# Fitting an antibody to the hydrophobic patch and tail of NEDD8

The starting design is an antibody Fv that sits across a hydrophobic patch and the C-terminal tail of the ubiquitin-like protein NEDD8.

Target sequence: MLIKVKTLTGKEIEIDIEPMDKVERIKERVEEKEGIPPAQQRLIFSGKQMNDDKTASDYKVNGGSVLHLVLALRGGNR

Starting design: VH: QVQLQETGGGLVQPGGSMKISCVTSGFNKESFVLSWVRQSPGKGLEWVAEIEDIFGAQTTYYAPSVKGRFTVSRDDSQNMVYLQMNNLRAEDTGIYYCAQVDYVEGYMRYWGQGTTVTVSS VL: DIVLTQTPLTLPVSPGQRATISCRASQSLDYSGYKFLNWYQQKPGQPPKLLVHAAGKLASGVPARFSGSGSGTDFTLTIHPVEPEDFATYYCQQSVEFPFTFGGGTKLEIK

Here is the predicted structure of the unmutated complex.
């Protein structure tokens, strides 16, 4: 299914994913197009930051969904 | 343009509680990032807590010195951020600032004028 | 936590001279092509004011006599020439990881 990722600059990119793809895999697709390593990506959908170990279907991502890409700070969480 | 104003400071006894507020305006609606920073003669500037609300995803962070005692929250409808401070200690005494934080680089571009919290018997 | 050590604690200078303030970090502040070291000026009775971010980028409205430099663990703020309005306390701050931490400050004084 095709989804959109909206970058920090407002650029939209399209990626093709499966409902059972993990968020980690989605970040890898974003890296292929934008050159941003997955460790530096925060993906947000419907007001939730997406966890790498969950799937697209866990967040109810569908064809035509728009995910937000935000740059992560290095190692700042506890 | 970003504007910030702290309110609610005053005198409180050790072990007591206090809630201080930050009135906010001019923030980017989709990337709201705000920190509380305190200042005292003995400790200088100390980052206390942060609240992020980025594309509706809200996250909070706390300094080790206040974690478990302080809670930061946001009321989107009132353009308010709150710092609830419980089990206050003398070392929590200081001037408390709220500051707008750049979500990428983490610098604090806009600051309020500060509100004084005094924890004393 | 990352400790920031500023030197000197007090820096007496005359107007027109060069002032150089050092900030040393206990860990590298370089990450993902960024330098997470910021500088603030504070005058009595006022909040801190941002001067420099990303080690060397001047904030909007900051005069060109201020400059920042450095990488890794060693950073400097330079003021040249020092003007009368520059007598204040200067703080470095790291934003590479939580908790964000500040240096102890350097007070720039009239010599």
């Amino acid at each position: 299914m095709l989804i959109k990722v909206k970058t920090l600059t407002g650029k939209e990119i399209e990626i093709d994913i499966e409902p059972m793809d993990k968020v980690e895999r989605i970040k890898e697709r974003v890296e292929e197009k934008e050159g941003i390593p997955p460790a530096q990506q925060r993906l947000i959908f419907s007001g939730k930051q997406m966890n790498d170990d969950k799937t697209a279907s866990d967040y109810k991502v569908n064809g035509g969904s728009v995910l937000h890409l935000v740059l992560a700070l290095r190692g700042g969480n506890r | 343009q970003v504007q910030l104003q702290e309110t609610g400071g005053g005198l409180v006894q050790p072990g007591g509680s206090m809630k201080i507020s930050c009135v906010t305006s001019g923030f980017n609606k989709e990337s709201f990032v705000l920190s509380w920073v305190r200042q005292s003669p003995g400790k200088g500037l100390e980052w206390v807590a942060e609240i992020e609300d980025i594309f509706g995803a809200q996250t909070t962070y706390y300094a080790p010195s206040v974690k478990g005692r302080f809670t930061v929250s946001r009321d989107d409808s009132q353009n308010m951020v709150y710092l609830q401070m419980n089990n206050l200690r003398a070392e929590d005494t200081g001037i408390y600032y709220c500051a707008q934080v750049d979500y990428v680089e983490g610098y604090m571009r806009y600051w309020g004028q500060g509100t004084t919290v005094t924890v004393s018997s | 936590d990352i400790v920031l050590t500023q030197t000197p604690l007090t820096l007496p200078v005359s107007p027109g001279q060069r002032a150089t303030i050092s900030c040393r970090a206990s860990q590298s502040l370089d990450y993902s092509g960024y330098k997470f070291l910021n500088w603030y000026q504070q005058k009595p009775g006022q909040p801190p004011k941002l001067l420099v971010h990303a080690a060397g980028k001047l904030a909007s409205g900051v005069p060109a006599r201020f400059s920042g430099s450095g990488s890794g663990t060693d950073f400097t703020l330079t003021i040249h020439p020092v003007e009368p309005e520059d007598f204040a306390t200067y703080y470095c701050q790291q934003s590479v990881e939580f908790p964000f931490t500040f240096g102890g400050g350097t007070k720039l004084e009239i010599k």

All complexes here are models, and every binding outcome is a prediction drawn from them. Numbering runs sequentially along each chain, and residues without a heavy-chain or light-chain label belong to NEDD8.

Heavy-chain Ile54, Phe55, Ala57 and Tyr103 cover the patch formed by Leu8, Ile44, His68 and Val70, while heavy-chain Glu52 forms a salt bridge with Arg42. The light chain follows the tail along Leu71, Leu73 and Arg74. Each round makes one or more swaps in the parent sequence, the best design so far.

## The patch and the tail's arginines

Problem: How does heavy-chain F55I affect the thermodynamic favourability of binding?

Solution: It is predicted to go down. The original ring rests against His68, and isoleucine leaves no reliable pose. A branched side chain may be a poor substitute for a flat aromatic face. The parent sequence stays.

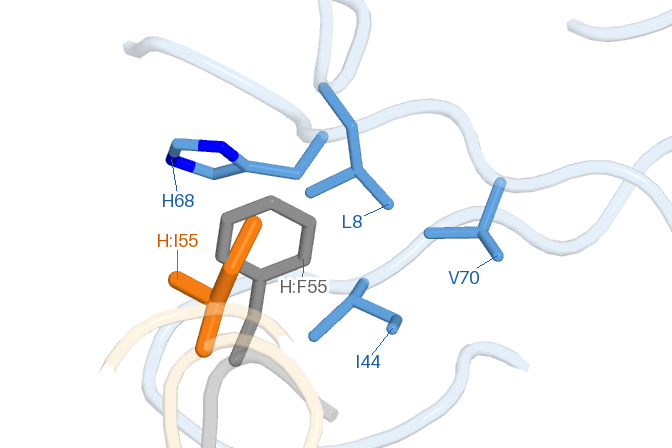
Heavy-chain F55I near Leu8, Ile44, His68 and Val70, with the old side chain gray, the new one orange and target residues blue. In every panel, a dashed line is a polar contact in that particular model; the discussion ignores those that don't recur across predictions.

Problem: Would light-chain V96D compromise the binder's hold?

Solution: Unlikely; the modelled hold tightens, and the swap carries forward. Valine lies against Arg74, whereas aspartate forms a salt bridge with Arg78, alongside backbone hydrogen bonds to Gly75 and Arg78. The pose shifts, giving up some light-chain contacts but pairing heavy-chain Glu50 and Glu52 with Arg74. Negative charge appears to suit this basic tail.

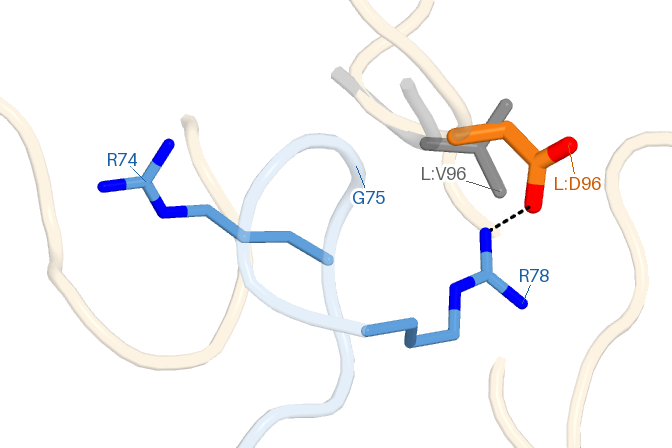
Light-chain V96D with Arg74, Gly75 and Arg78.

Problem: Does heavy-chain A57V hurt binding?

Solution: No, it is predicted to help, and it joins the parent sequence. Both side chains touch Ile44 and Lys48. Valine's extra carbons may fill that space better, although heavy-chain Ile54 loses contact with Ile44.

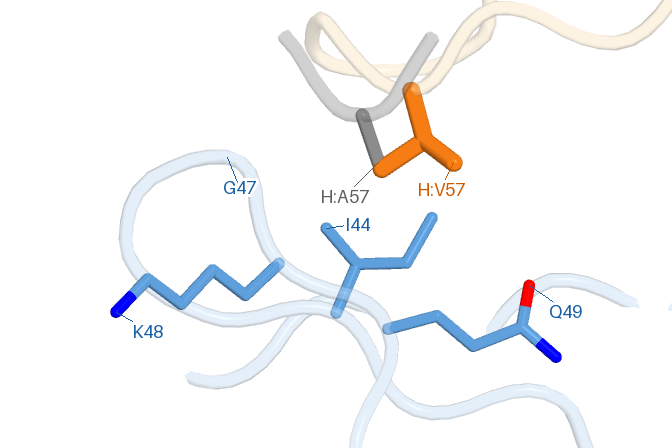
Heavy-chain A57V beside Ile44, Gly47, Lys48 and Gln49.

Problem: Does heavy-chain E52D with light-chain S32D retain, exceed or fall short of the parent sequence's binding?

Solution: It falls far short in the prediction and is dropped. Heavy-chain Glu52 pairs with Arg42 and Arg74, but the shorter aspartate reaches only Arg74. Light-chain Asp32 keeps serine's hydrogen bond to Gln40. Lost reach is a plausible cause, though neither swap is tested alone.

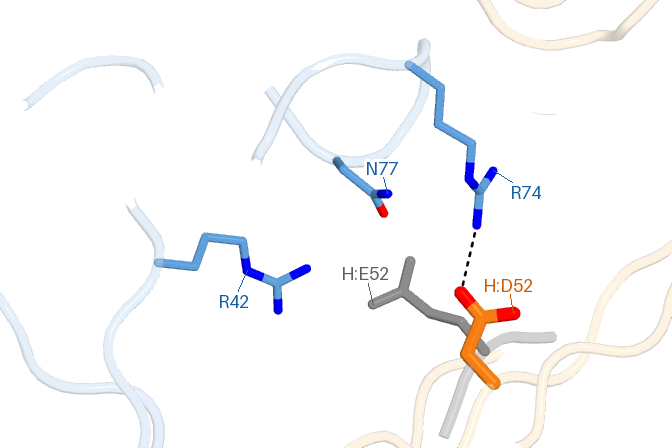
Heavy-chain E52D with Arg42, Arg74 and Asn77.

Problem: Combining heavy-chain F55M with light-chain F36I and D96T would impair recognition. True?

Solution: True, predicted recognition suffers badly, so none is kept. Methionine preserves much of the ring's patch coverage but misses Val70. Threonine keeps the backbone bonds to Gly75 and Gly76 but loses Arg78, while isoleucine still meets Leu73. Any of these swaps could contribute.

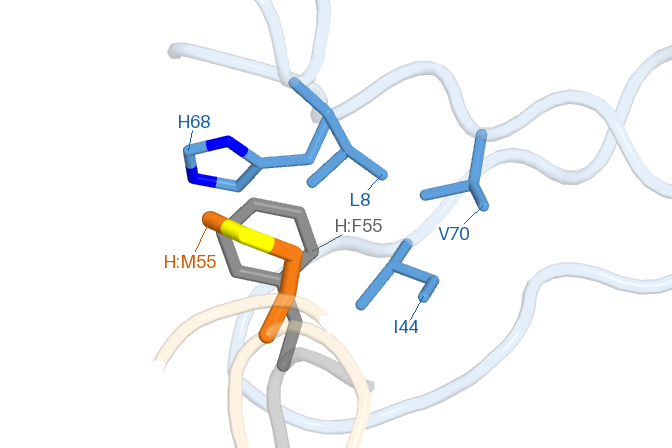
Heavy-chain F55M among Leu8, Ile44, His68 and Val70.

## The loops flanking the tail

Problem: What consequence does heavy-chain Y103V with light-chain E97Q have for binding?

Solution: Predicted binding becomes stronger, and both carry forward. Valine trades tyrosine's contacts with Leu8, Val70 and Leu71 for Ala72, keeping the backbone hydrogen bond to Arg74. Glutamine, like glutamate, only grazes Gly75 and Gly76, and also brushes Arg78. These contacts do not clearly explain the gain.

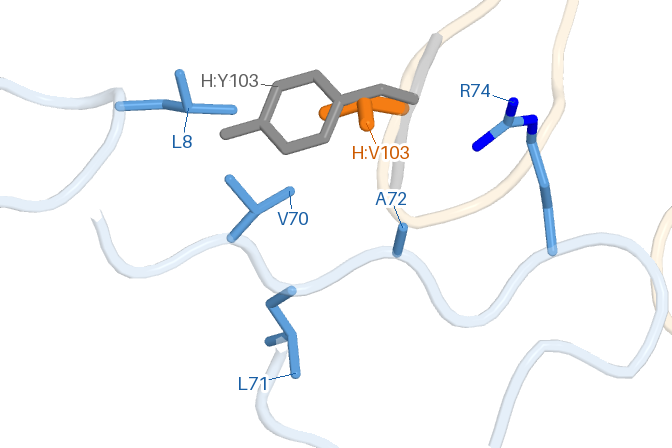
Heavy-chain Y103V with Leu8, Val70, Leu71, Ala72 and Arg74.

Problem: How does light-chain S95V affect the favourability of binding?

Solution: Computed favourability drops sharply, so serine stays. The backbone bond to Gly75 survives, but heavy-chain contacts with Ala72, Arg74 and Asn77 disappear as contact with Leu8 appears. The bulkier valine may disturb the neighbouring loops.

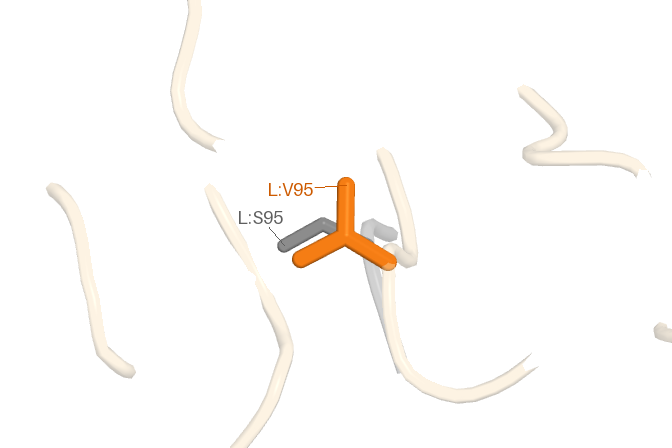
Light-chain S95V, with no target residue close enough to draw.

Problem: Would light-chain S32G loosen the binder's hold?

Solution: Unlikely; the predicted hold stays about the same. Glycine gives up the hydrogen bond to Gln40, suggesting that this bond adds little. The parent sequence is unchanged.

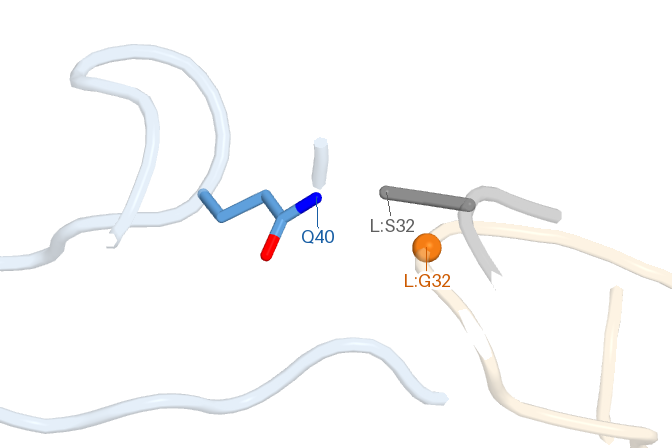
Light-chain S32G beside Gln40.

## Around Val70 and Leu73

Problem: Does heavy-chain I54P with light-chain F36H hurt binding?

Solution: Yes, it is predicted to hurt greatly, and both are discarded. The original side chains touch Val70 and Leu73 respectively, while the variant cannot be placed with confidence. Proline may distort its loop, and the more polar histidine may suit leucine poorly.

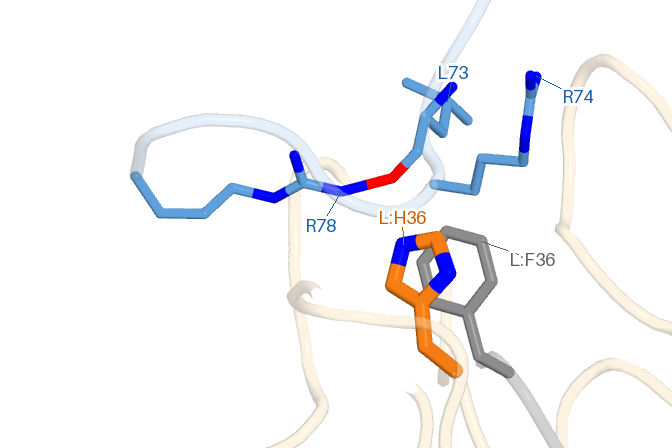
Light-chain F36H with Leu73, Arg74 and Arg78.

Problem: Does a variant with heavy-chain E30D, D53Y and I54L retain, exceed or fall short of the parent sequence's binding?

Solution: It is predicted to exceed it, and becomes the new parent sequence. Leucine meets Val70 just as isoleucine does, and the other swapped positions make no lasting target contact before or after. Contact with Leu8 passes from heavy-chain Ser31 to heavy-chain Val103. The source of the gain is unclear.

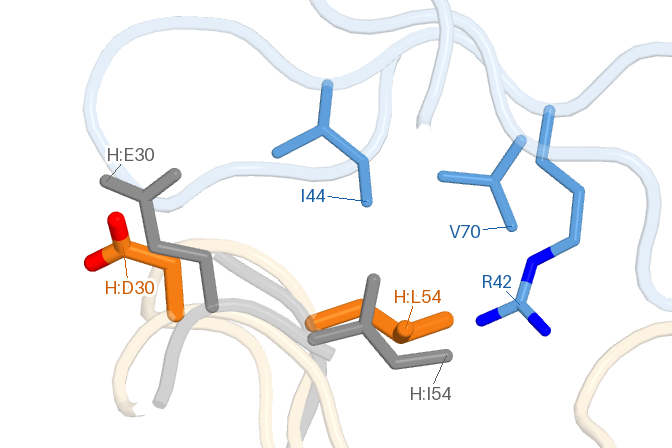
Heavy-chain I54L and E30D, shown with Arg42, Ile44 and Val70.

Problem: Heavy-chain V104I would impair recognition. True?

Solution: Not true; modelled recognition holds steady, and valine stays. Either residue lies against Leu71 and Leu73 and pairs its backbone with those of Leu73 and Arg74. The extra carbon seems to add nothing useful.

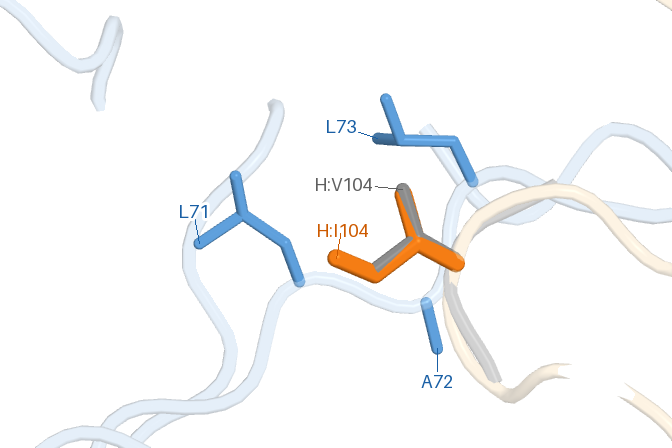
Heavy-chain V104I alongside Leu71, Ala72 and Leu73.

Problem: What does heavy-chain F55R with light-chain F36W do to binding?

Solution: Predicted binding becomes much weaker, and neither is kept. The original rings cover the patch and Leu73 respectively, but the variant has no dependable pose. Burying arginine's charge or accommodating tryptophan's bulk could each be costly.

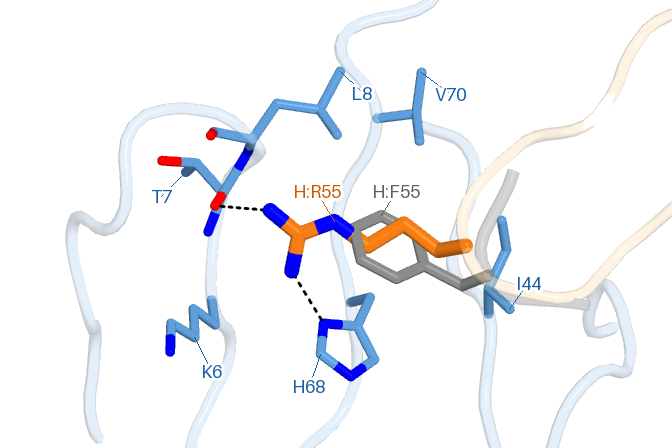
Heavy-chain F55R near Lys6, Leu8, Ile44, His68 and Val70.

Problem: How does heavy-chain F55Y with light-chain Y31D and D96K affect the favourability of binding?

Solution: It goes down in the model, so the parent sequence stands. Heavy-chain Tyr55 keeps the patch contacts. Light-chain Asp31 replaces packing against Gln40 and Arg78 with a salt bridge to Arg78, while light-chain Lys96 loses aspartate's bonds to that arginine. Charge reversal is a reasonable suspect, but is not isolated.

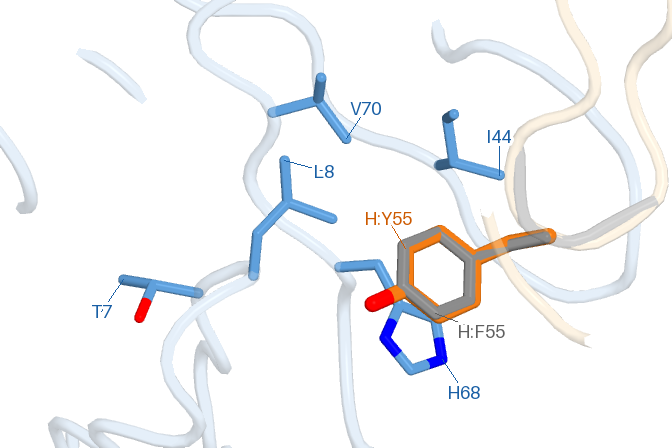
Heavy-chain F55Y with Thr7, Leu8, Ile44, His68 and Val70.

## Aromatic rings at the interface

Problem: Would light-chain F100Y compromise the hold on NEDD8?

Solution: Unlikely; the expected hold is about the same, and phenylalanine stays. Both rings lie against Arg74, and tyrosine adds a hydrogen bond to it. That bond may merely repay the cost of taking the hydroxyl out of water.

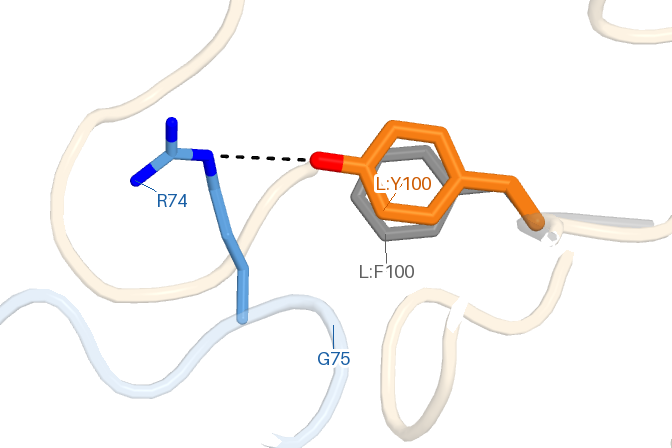
Light-chain F100Y beside Arg74 and Gly75.

Problem: Does light-chain Y34R hurt binding?

Solution: No, predicted binding is essentially unchanged. Arginine still touches Leu73, perhaps using its hydrocarbon stem in place of the ring. The parent sequence keeps tyrosine.

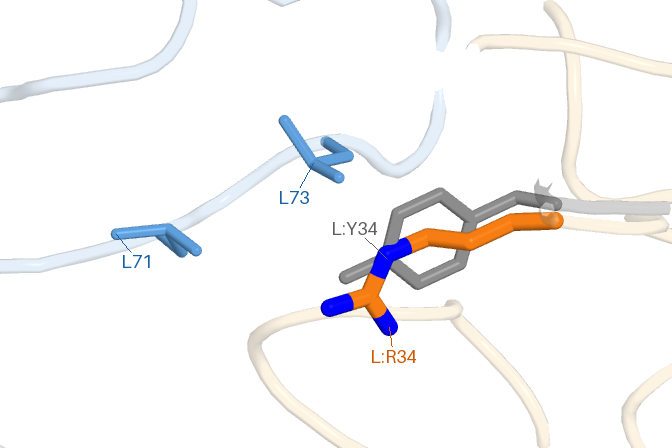
Light-chain Y34R near Leu71 and Leu73.

Problem: Do light-chain F36G and F100L together retain, exceed or fall short of the parent sequence's binding?

Solution: They are predicted to fall far short and are dropped. The rings press against Leu73 and Arg74 respectively, whereas their replacements only skim the tail. The pose shifts, and heavy-chain Glu50 and Glu52 lose Arg74. New salt bridges form but apparently cannot compensate, suggesting that one or both rings help position the tail.

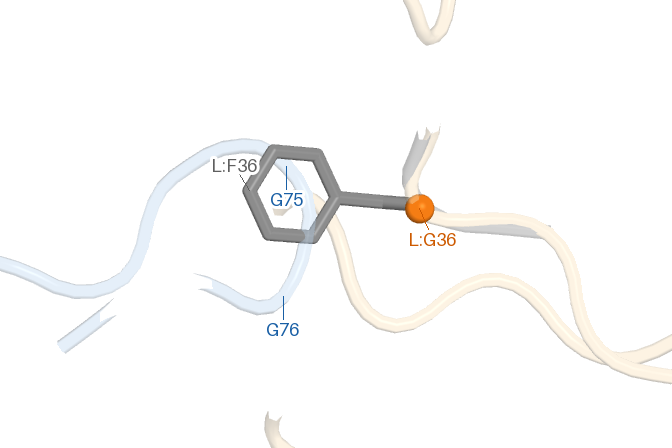
Light-chain F36G near Gly75 and Gly76, with the old binder laid onto the new pose.

Problem: Heavy-chain F55P with light-chain Y34L would impair recognition. True?

Solution: True, modelled recognition is severely impaired, and neither is kept. Proline retains Ile44 and His68 but loses Leu8 and Val70, while leucine hardly reaches tyrosine's partner, Leu73. Reduced patch coverage may be responsible, though the light-chain swap could share the blame.

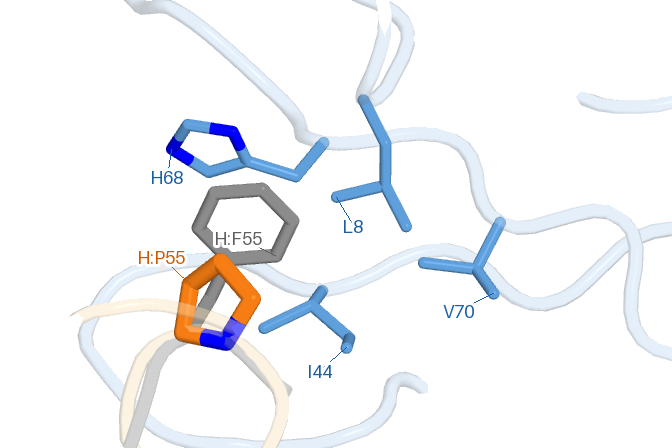
Heavy-chain F55P with Leu8, Ile44, His68 and Val70.

## The whole interface

The best design carries heavy-chain E30D, D53Y, I54L, A57V and Y103V with light-chain V96D and E97Q. It is predicted to bind far better than the start, through a confidently modelled interface.

Final design: VH: QVQLQETGGGLVQPGGSMKISCVTSGFNKDSFVLSWVRQSPGKGLEWVAEIEYLFGVQTTYYAPSVKGRFTVSRDDSQNMVYLQMNNLRAEDTGIYYCAQVDVVEGYMRYWGQGTTVTVSS VL: DIVLTQTPLTLPVSPGQRATISCRASQSLDYSGYKFLNWYQQKPGQPPKLLVHAAGKLASGVPARFSGSGSGTDFTLTIHPVEPEDFATYYCQQSDQFPFTFGGGTKLEIK

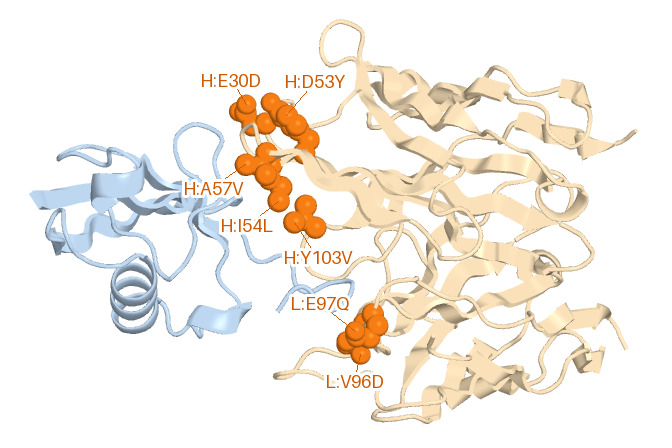
The final complex, with NEDD8 pale blue, the binder pale orange and side chains that differ from the start as orange spheres.

On the patch, the predictions favor nonpolar coverage: phenylalanine at heavy-chain 55 across Leu8, Ile44, His68 and Val70, valine at heavy-chain 57, and an aliphatic side chain at heavy-chain 54.

Around the arginines, they favor acids with enough reach: heavy-chain Glu52 for Arg42 and Arg74, heavy-chain Glu50 for Arg74, and light-chain Asp96 for Arg78. The tail also rests against light-chain Phe36 and an aromatic ring at light-chain 100. Backbone hydrogen bonds tie it to heavy-chain Val103 and Val104 and to light-chain Ser95, Asp96 and Phe98.

The models tolerate glycine at light-chain 32 and arginine at light-chain 34. They argue against replacing heavy-chain Phe55 or putting valine at light-chain 95. On the less direct evidence of combined swaps, they also disfavor shortening heavy-chain Glu52, replacing light-chain Phe36, removing the negative charge of light-chain Asp96, and placing proline at heavy-chain 54 or 55.